Interviewer: What is the target, and where does the nanobody sit?

Designer: It is a bacterial ribosomal-protein-alanine N-acetyltransferase, and the modelled site spans helices and adjoining loops. Every structure here is computed, and every effect on binding comes from an interface score rather than an experiment.

Interviewer: The target sequence is: MKIIRKNPENLAPPIGSYAHLSIIPRDAEILVLSGQVGNDLEGNFPTNIEAQLRNALDNVLRNLASEGVSVEGIVKINIWMTELIDRAAFVTIWNEFHGGNPPSTTLAYVTALVQPAVKVEVEAWAAR

The starting nanobody is: EVQLVESGGGLVQAGGSLRLSCVASGITLKNGFMAWYRQPPGNERDWVATILLRVTVYADSVKGRFTVSRDNAKNTLYLQMNSLEPEDTATYYCWDDENEIWGQGTLVTVSS

The predicted pose of the binder on its target:
């Protein structure tokens, strides 16, 4: 089973690394993850937002790997941040994550997340 | 041709350790989804551990005792097995999700 990712020609190209549209096959099993925060396996939050982003993405991967799903099975990622992240650092982390075939993605800056220490939350939907 | 070849199996006493290797040929290993499975005698193949990008995930029965790792320079996936128990006796297989291929397996026998 394969998620189809498209950038329809009637739209301007994406302004970053994401797909405009993702199509889930009619008979796919859908996986919905709770938002993953940037804690490490010991439950600690690094102060650096880049480290929290890496941790949150790793936590998404742990959920997916436990169900036998790779990054290619991701349909949608939402990324919520409470402070600005260095653009070059974000691009590096994000490209490592998707490996050149990015899912449909939303990134937004928000006033706060569940606690002051939480700077990043990542929500993922996947299919297999 | 893409192949995965496991090695490092053998006979070991309970409480001992072994390190399995899975060498890939015909491809360069990536940071993608690879896994170890095992097939106990007379049983179906069971999942053991997965490595995906920066993360590793383990079956409950091996957690804390087994460690999966990958050395891309050597094109090799590893499984370090510590504190082995007779119940770990099985043929161990590596799996590469991108190419959907299995290795031929390496037998591990853990004696009492």
């Amino acid at each position: 089973m394969k998620i189809i990712r498209k950038n329809p020609e009637n739209l301007a190209p994406p302004i970053g690394s994401y797909a405009h549209l993702s199509i889930i096959p009619r008979d796919a099993e859908i996986l919905v993850l709770s938002g993953q925060v940037g804690n490490d396996l010991e439950g600690n939050f690094p102060t650096n937002i880049e480290a929290q982003l890496r941790n949150a993405l790793d936590n998404v991967l742990r959920n997916l790997a436990s169900e036998g799903v790779s990054v290619e099975g991701i349909v949608k990622i939402n990324i919520w941040m409470t402070e600005l992240i260095d653009r070059a650092a974000f691009v590096t982390i994000w490209n490592e994550f998707h490996g050149g075939n990015p899912p449909s993605t939303t990134l937004a800056y928000v006033t706060a997340l569940v606690q002051p220490a939480v700077k990043v939350e990542v929500e993922a939907w996947a299919a297999r | 041709e893409v192949q995965l070849v496991e090695s490092g199996g053998g006979l070991v006493q309970a409480g001992g350790s072994l390190r399995l290797s899975c060498v890939a040929s015909g491809i360069t290993l990536k940071n993608g989804f690879m896994a170890w499975y095992r097939q106990p005698p007379g049983n179906e193949r069971d999942w053991v551990a997965t490595i995906l990008l920066r993360v590793t995930v383990y079956a409950d029965s091996v957690k804390g005792r087994f460690t999966v790792s990958r050395d891309n320079a050597k094109n090799t996936l590893y499984l370090q097995m510590n504190s082995l128990e007779p119940e770990d006796t099985a043929t161990y297989y590596c799996w590469d999700d991108e190419n959907e291929i299995w290795g031929q397996g390496t037998l591990v026998t853990v004696s009492s």

Numbering runs sequentially along each chain, not by an antibody scheme. The first trial is Leu52→Val + Val55→Ser + Val57→Glu, in the binder's CDR2 loop. What do those residues touch, and what happens?

Designer: Leu52 rests on target Leu61 and Ser70, Val55 on target Asp58, Leu61 and Arg62, and Val57 on target Ala65 and Ser66. The variant is far inferior by the score, with no reliable pose. Smaller or polar replacements probably cover this helix poorly.

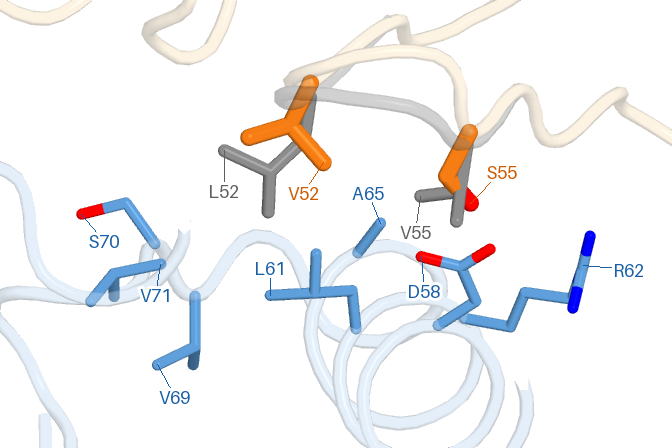
Leu52→Val and Val55→Ser are overlaid on the earlier pose, with old side chains gray, new ones orange and target residues, including Leu61, blue. Only one of the repeated predictions is pictured each time, with dashes for its possible hydrogen bonds; a bond that most other predictions lack is treated as absent in the text.

Interviewer: What about Arg54→Thr + Val55→Leu + Val57→Tyr?

Designer: Beside those valines, binder Arg54 forms a salt bridge with target Asp58, despite the nearby positive charge of target Arg54. This scores as far inferior and cannot be placed confidently. Losing the bridge may contribute.

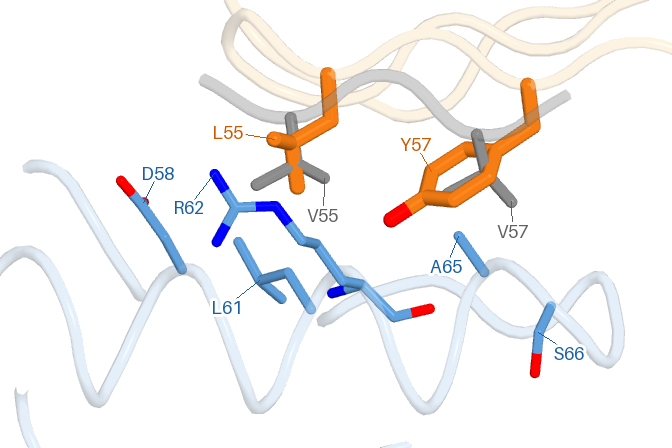
Val57→Tyr and Val55→Leu appear with target Leu61, Arg62 and Ala65.

Interviewer: And Phe33→Tyr + Thr50→Asp + Val57→Pro?

Designer: Phe33, in CDR1, lies against the target's Gly68–Ser70 loop, while Thr50 grazes target Ala65, where Val57 packs. The result is far inferior, its placement uncertain. Proline could distort the backbone, or aspartate could bury a charge.

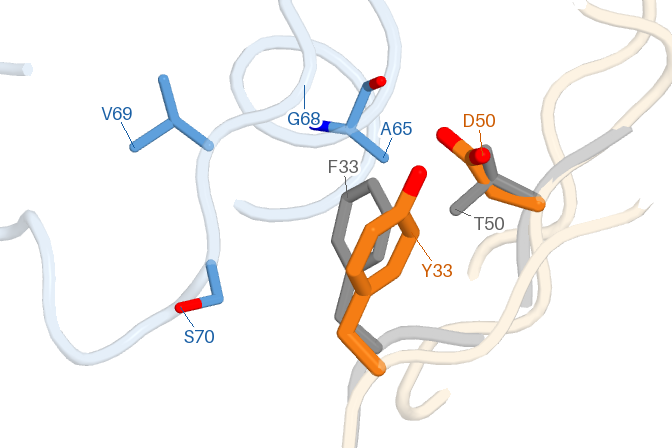
Phe33→Tyr and Thr50→Asp are overlaid on the earlier pose near target Ala65 and Gly68.

Interviewer: How does Phe33→Arg + Leu52→Met + Leu53→Phe fare?

Designer: Phe33 covers that loop, and both leucines touch target Leu61. By the score it is far inferior, and no convincing pose emerges. Longer or bulkier side chains may fit badly.

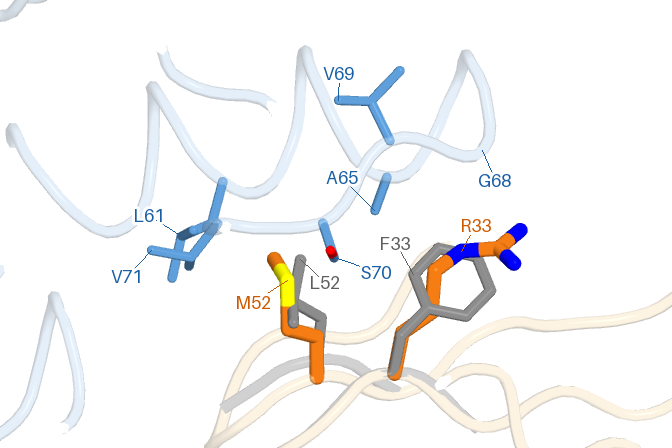
Leu52→Met and Phe33→Arg are superimposed on the earlier pose beside target Leu61 and Ser70.

Interviewer: And Phe33→Gly + Leu52→Ile + Leu53→Gly, at those same contacts?

Designer: That is also far inferior, without a dependable pose. Glycine removes packing surface and loosens loops, and either could matter.

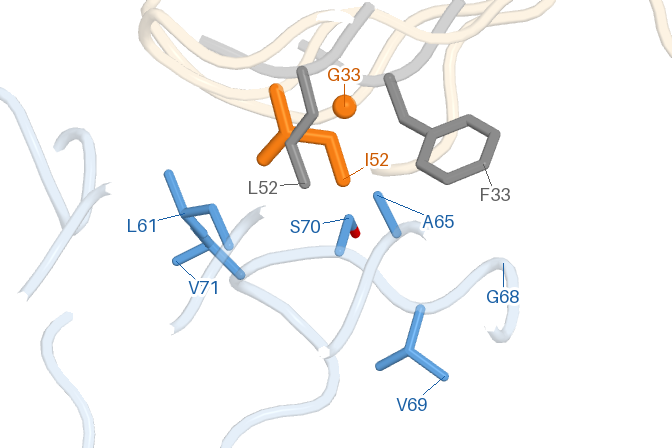
Leu52→Ile and Phe33→Gly are shown with target Leu61, Gly68 and Ser70.

Interviewer: What does Lys30→Ser + Thr56→Ile + Val57→Leu do?

Designer: Of these, only Val57 has steady partners, target Ala65 and Ser66. The score is about level, so the starting design remains the baseline. Leucine keeps those contacts, suggesting it is tolerated, and binder Leu53 reaches target Phe97.

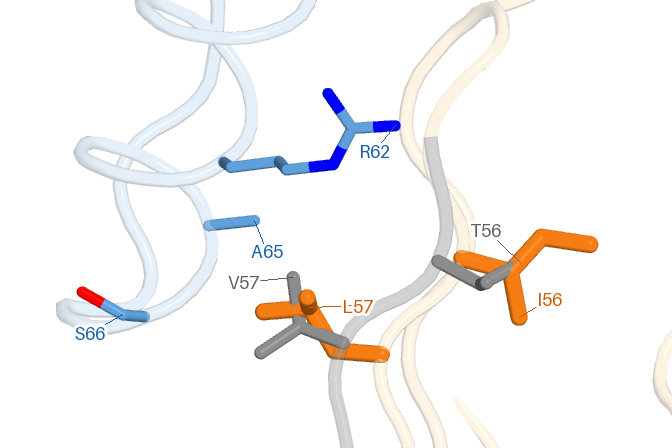
Val57→Leu and Thr56→Ile appear with target Arg62, Ala65 and Ser66.

Interviewer: What about Leu52→Arg + Arg54→Ser + Val55→Asn?

Designer: The original residues cover target Leu61 and pair with target Asp58. The variant proves far inferior and has no trustworthy placement. Polar groups probably suit the hydrophobic patch poorly, and serine cannot form a salt bridge.

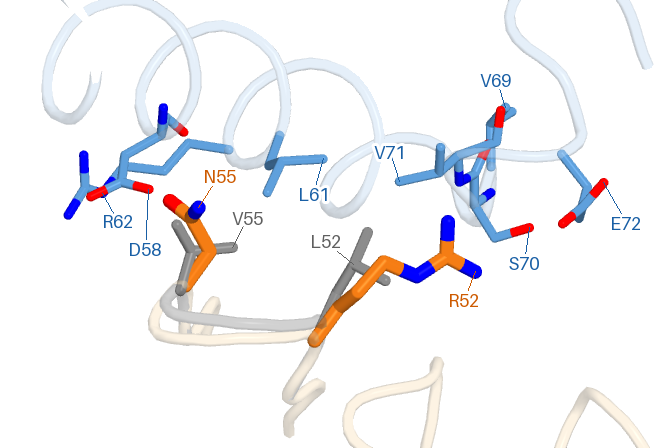
Leu52→Arg and Val55→Asn are overlaid on the earlier pose near target Asp58 and Leu61.

Interviewer: And Leu52→Tyr + Arg54→Lys + Val55→Arg, replacing the same residues?

Designer: Far inferior by the score, with the pose unresolved. Lysine keeps the charge, but tyrosine may crowd the site, and the new arginine may repel target Arg62.

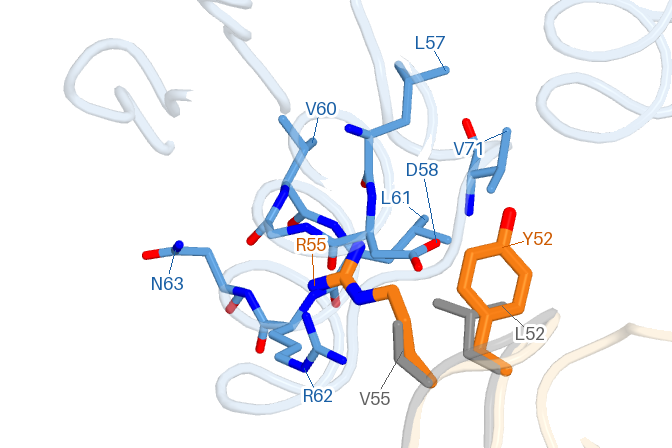
Leu52→Tyr and Val55→Arg are superimposed on the earlier pose beside target Leu61 and Arg62.

Interviewer: How about Asn31→His + Phe33→Leu + Val57→Leu?

Designer: Asn31 has no steady partner, Phe33 covers the target loop, and Val57 meets target Ala65 and Ser66. This is superior by the score and becomes the baseline. His31 hydrogen-bonds to the backbone of target Glu96 and touches target Gly99. Leu33 meets target Gly68 and makes a backbone hydrogen bond with target Ser70, while Leu53 adds target Val71 and Phe97. Since Val57→Leu appeared in a level trial, the CDR1 mutations are the likelier cause, though neither is isolated.

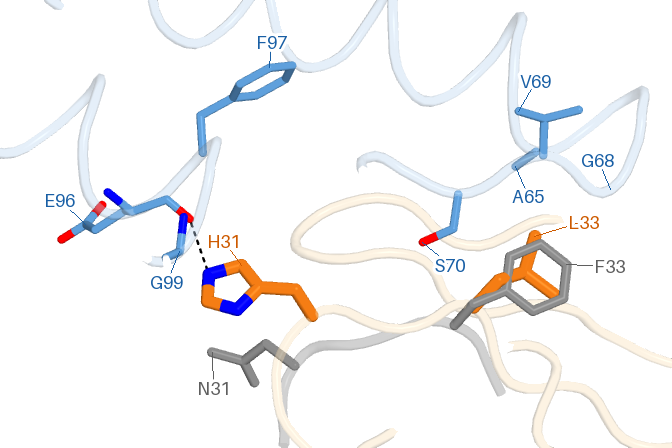
Phe33→Leu and Asn31→His appear with target Gly68, Ser70, Glu96 and Gly99.

Interviewer: From there, what does Lys30→Ser + Thr56→Glu + Asp97→Gln do?

Designer: Lys30 and Thr56 lack steady contacts, and Asp97, in CDR3, only brushes target Gly68 and Ser70. The score rates the variant superior, so all three carry forward. Gln97 hydrogen-bonds to target Ser70, while Leu33 loses its bond there but gains packing against target Ala65 and Val69. Positions 30 and 56 stay unengaged, so glutamine's longer reach is a plausible explanation.

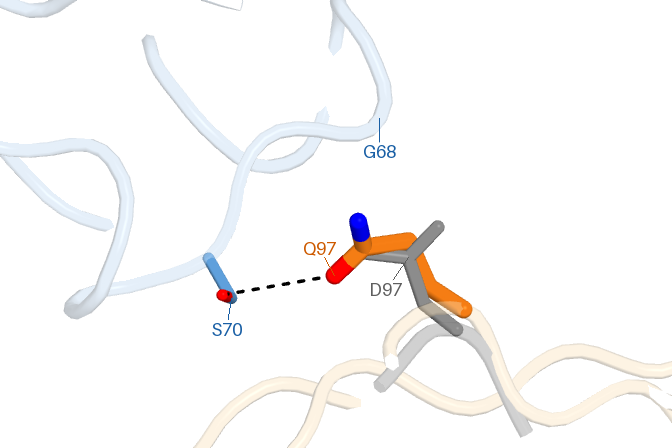
Asp97→Gln is shown with target Gly68 and Ser70.

Interviewer: And Leu52→His + Arg54→Gln + Leu57→Trp?

Designer: Leu52 now touches target Leu61, Ala65 and Ser70, Arg54 pairs with target Asp58, and Leu57 meets target Ala65 and Ser66. The variant is inferior by the score, so the baseline stays. The pose shifts, with His52 hydrogen-bonding to the target backbone at Glu96 and Phe97, and Trp57 doing so at Val69 while packing broadly. However, the salt bridge and His31's hydrogen bond vanish, which may outweigh those gains.

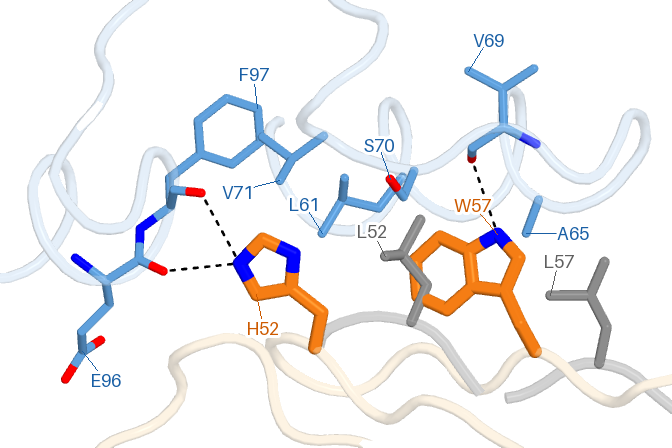
Leu52→His and Leu57→Trp appear with target Leu61, Val69, Glu96 and Phe97.

Interviewer: What happens with Leu29→Ile + Gln97→Glu + Glu98→Asn?

Designer: Leu29 has no steady contact, Gln97 bonds to target Ser70, and Glu98 forms a salt bridge with target Lys2. The score is essentially unchanged, and the baseline stands. Glu97 keeps the bond, while Asn98 trades the bridge for hydrogen bonds to target Ser70 and Glu72, perhaps an even exchange.

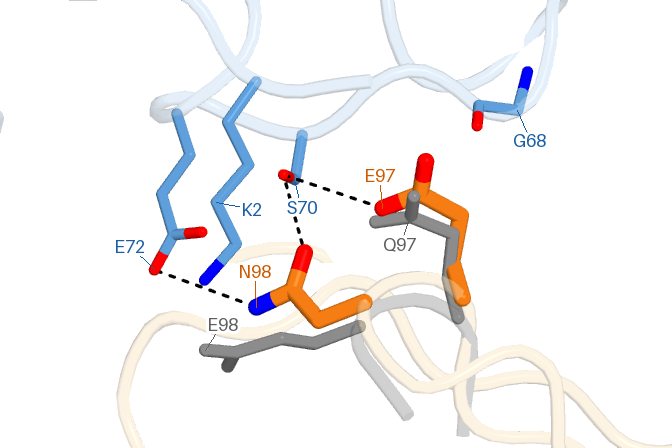
Gln97→Glu and Glu98→Asn are shown with target Lys2, Ser70 and Glu72.

Interviewer: And Leu52→Phe + Val55→Ile + Leu57→Ile?

Designer: These positions line the target helix around Leu61 and Ala65. The variant comes out far inferior, with no reliable pose. All three remain hydrophobic, so size and branching probably matter too.

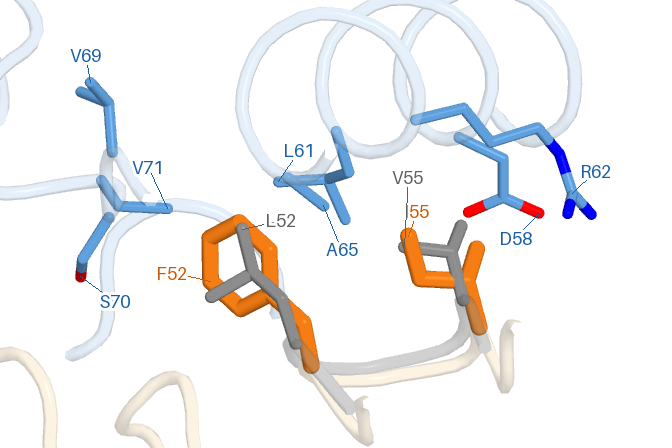
Leu52→Phe and Val55→Ile appear with target Leu61, Arg62 and Ala65.

Interviewer: How does Gly32→His + Glu56→Thr + Glu98→Asp fare?

Designer: Only Glu98 has a steady partner, target Lys2. Superior by the score, this becomes the baseline. Asp98 gives up the bridge and hydrogen-bonds to target Ser70 in place of Gln97, and binder Arg54 now packs against target Arg54. His32 and Thr56 make no steady contact, and the rearranged contacts do not clearly explain the gain.

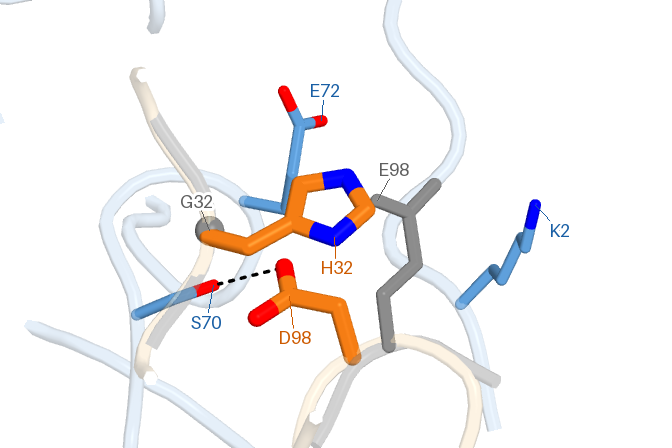
Glu98→Asp and Gly32→His are shown with target Lys2, Ser70 and Glu72.

Interviewer: What about Arg54→Gly + Val55→Leu + Leu57→Val?

Designer: Together those residues follow the target helix from Arg54 to Ser66. The score places this variant far below the baseline, and its pose is uncertain. Valine at 57 was tolerated earlier, so the lost salt bridge or extra bulk at 55 seems likelier to blame.

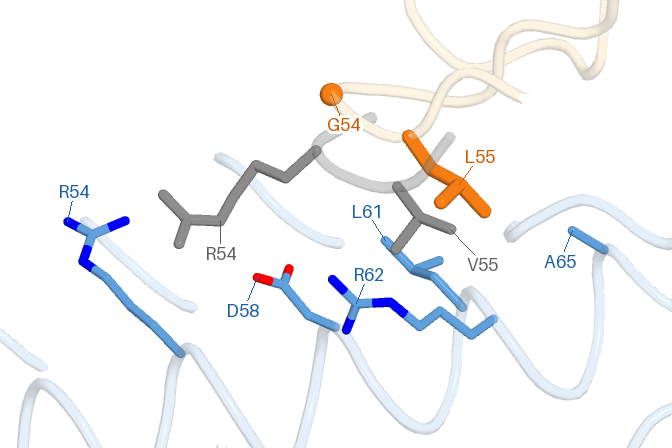
Val55→Leu and Arg54→Gly appear with target Arg54, Asp58 and Leu61.

Interviewer: And Leu33→Phe + Leu53→Ile + Leu57→Ser?

Designer: Leu33 covers target Ala65 and the adjoining loop, Leu53 touches target Leu61 and Phe97, and Leu57 meets target Ala65 and Ser66. This is far inferior by the score. Phe33 and Ile53 keep most of those contacts, but Ser57 loses its hold on the helix, a plausible cause. A new hydrogen bond from Gln97 to the backbone of target Gly68 does not compensate.

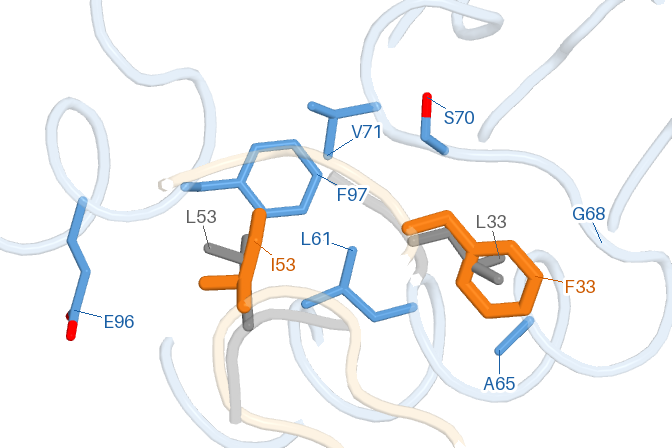
Leu33→Phe and Leu53→Ile are shown with target Leu61, Ala65 and Phe97.

Interviewer: Which design is best overall?

Designer: It carries Lys30→Ser + Asn31→His + Gly32→His + Phe33→Leu + Val57→Leu + Asp97→Gln + Glu98→Asp. It is far superior to the start by the score, and its predicted interface is moderately confident.

Its sequence is: EVQLVESGGGLVQAGGSLRLSCVASGITLSHHLMAWYRQPPGNERDWVATILLRVTLYADSVKGRFTVSRDNAKNTLYLQMNSLEPEDTATYYCWDQDNEIWGQGTLVTVSS

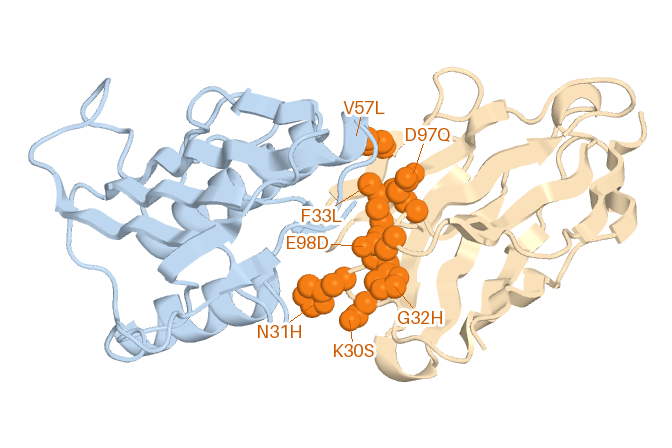
The final complex shows the target in pale blue, the binder in pale orange and side chains that differ from the start as orange spheres.

Interviewer: What does this target want from a binder?

Designer: The predictions favor aliphatic side chains at binder Leu52, Leu53, Val55 and Leu57 over the target surface around Leu61 and Ala65, with binder Arg54 pairing with target Asp58. Around that core, they favor Leu33 on the target's Gly68–Ser70 loop, His31 bonding to the backbone of target Glu96, and a polar side chain at 97 or 98 reaching target Ser70.

They argue against reshaping the CDR2 core with bulky, polar or glycine replacements. Every trial that altered binder positions 52 to 55 is inferior by the score, although the mutations come in groups, so no single residue is shown to be indispensable.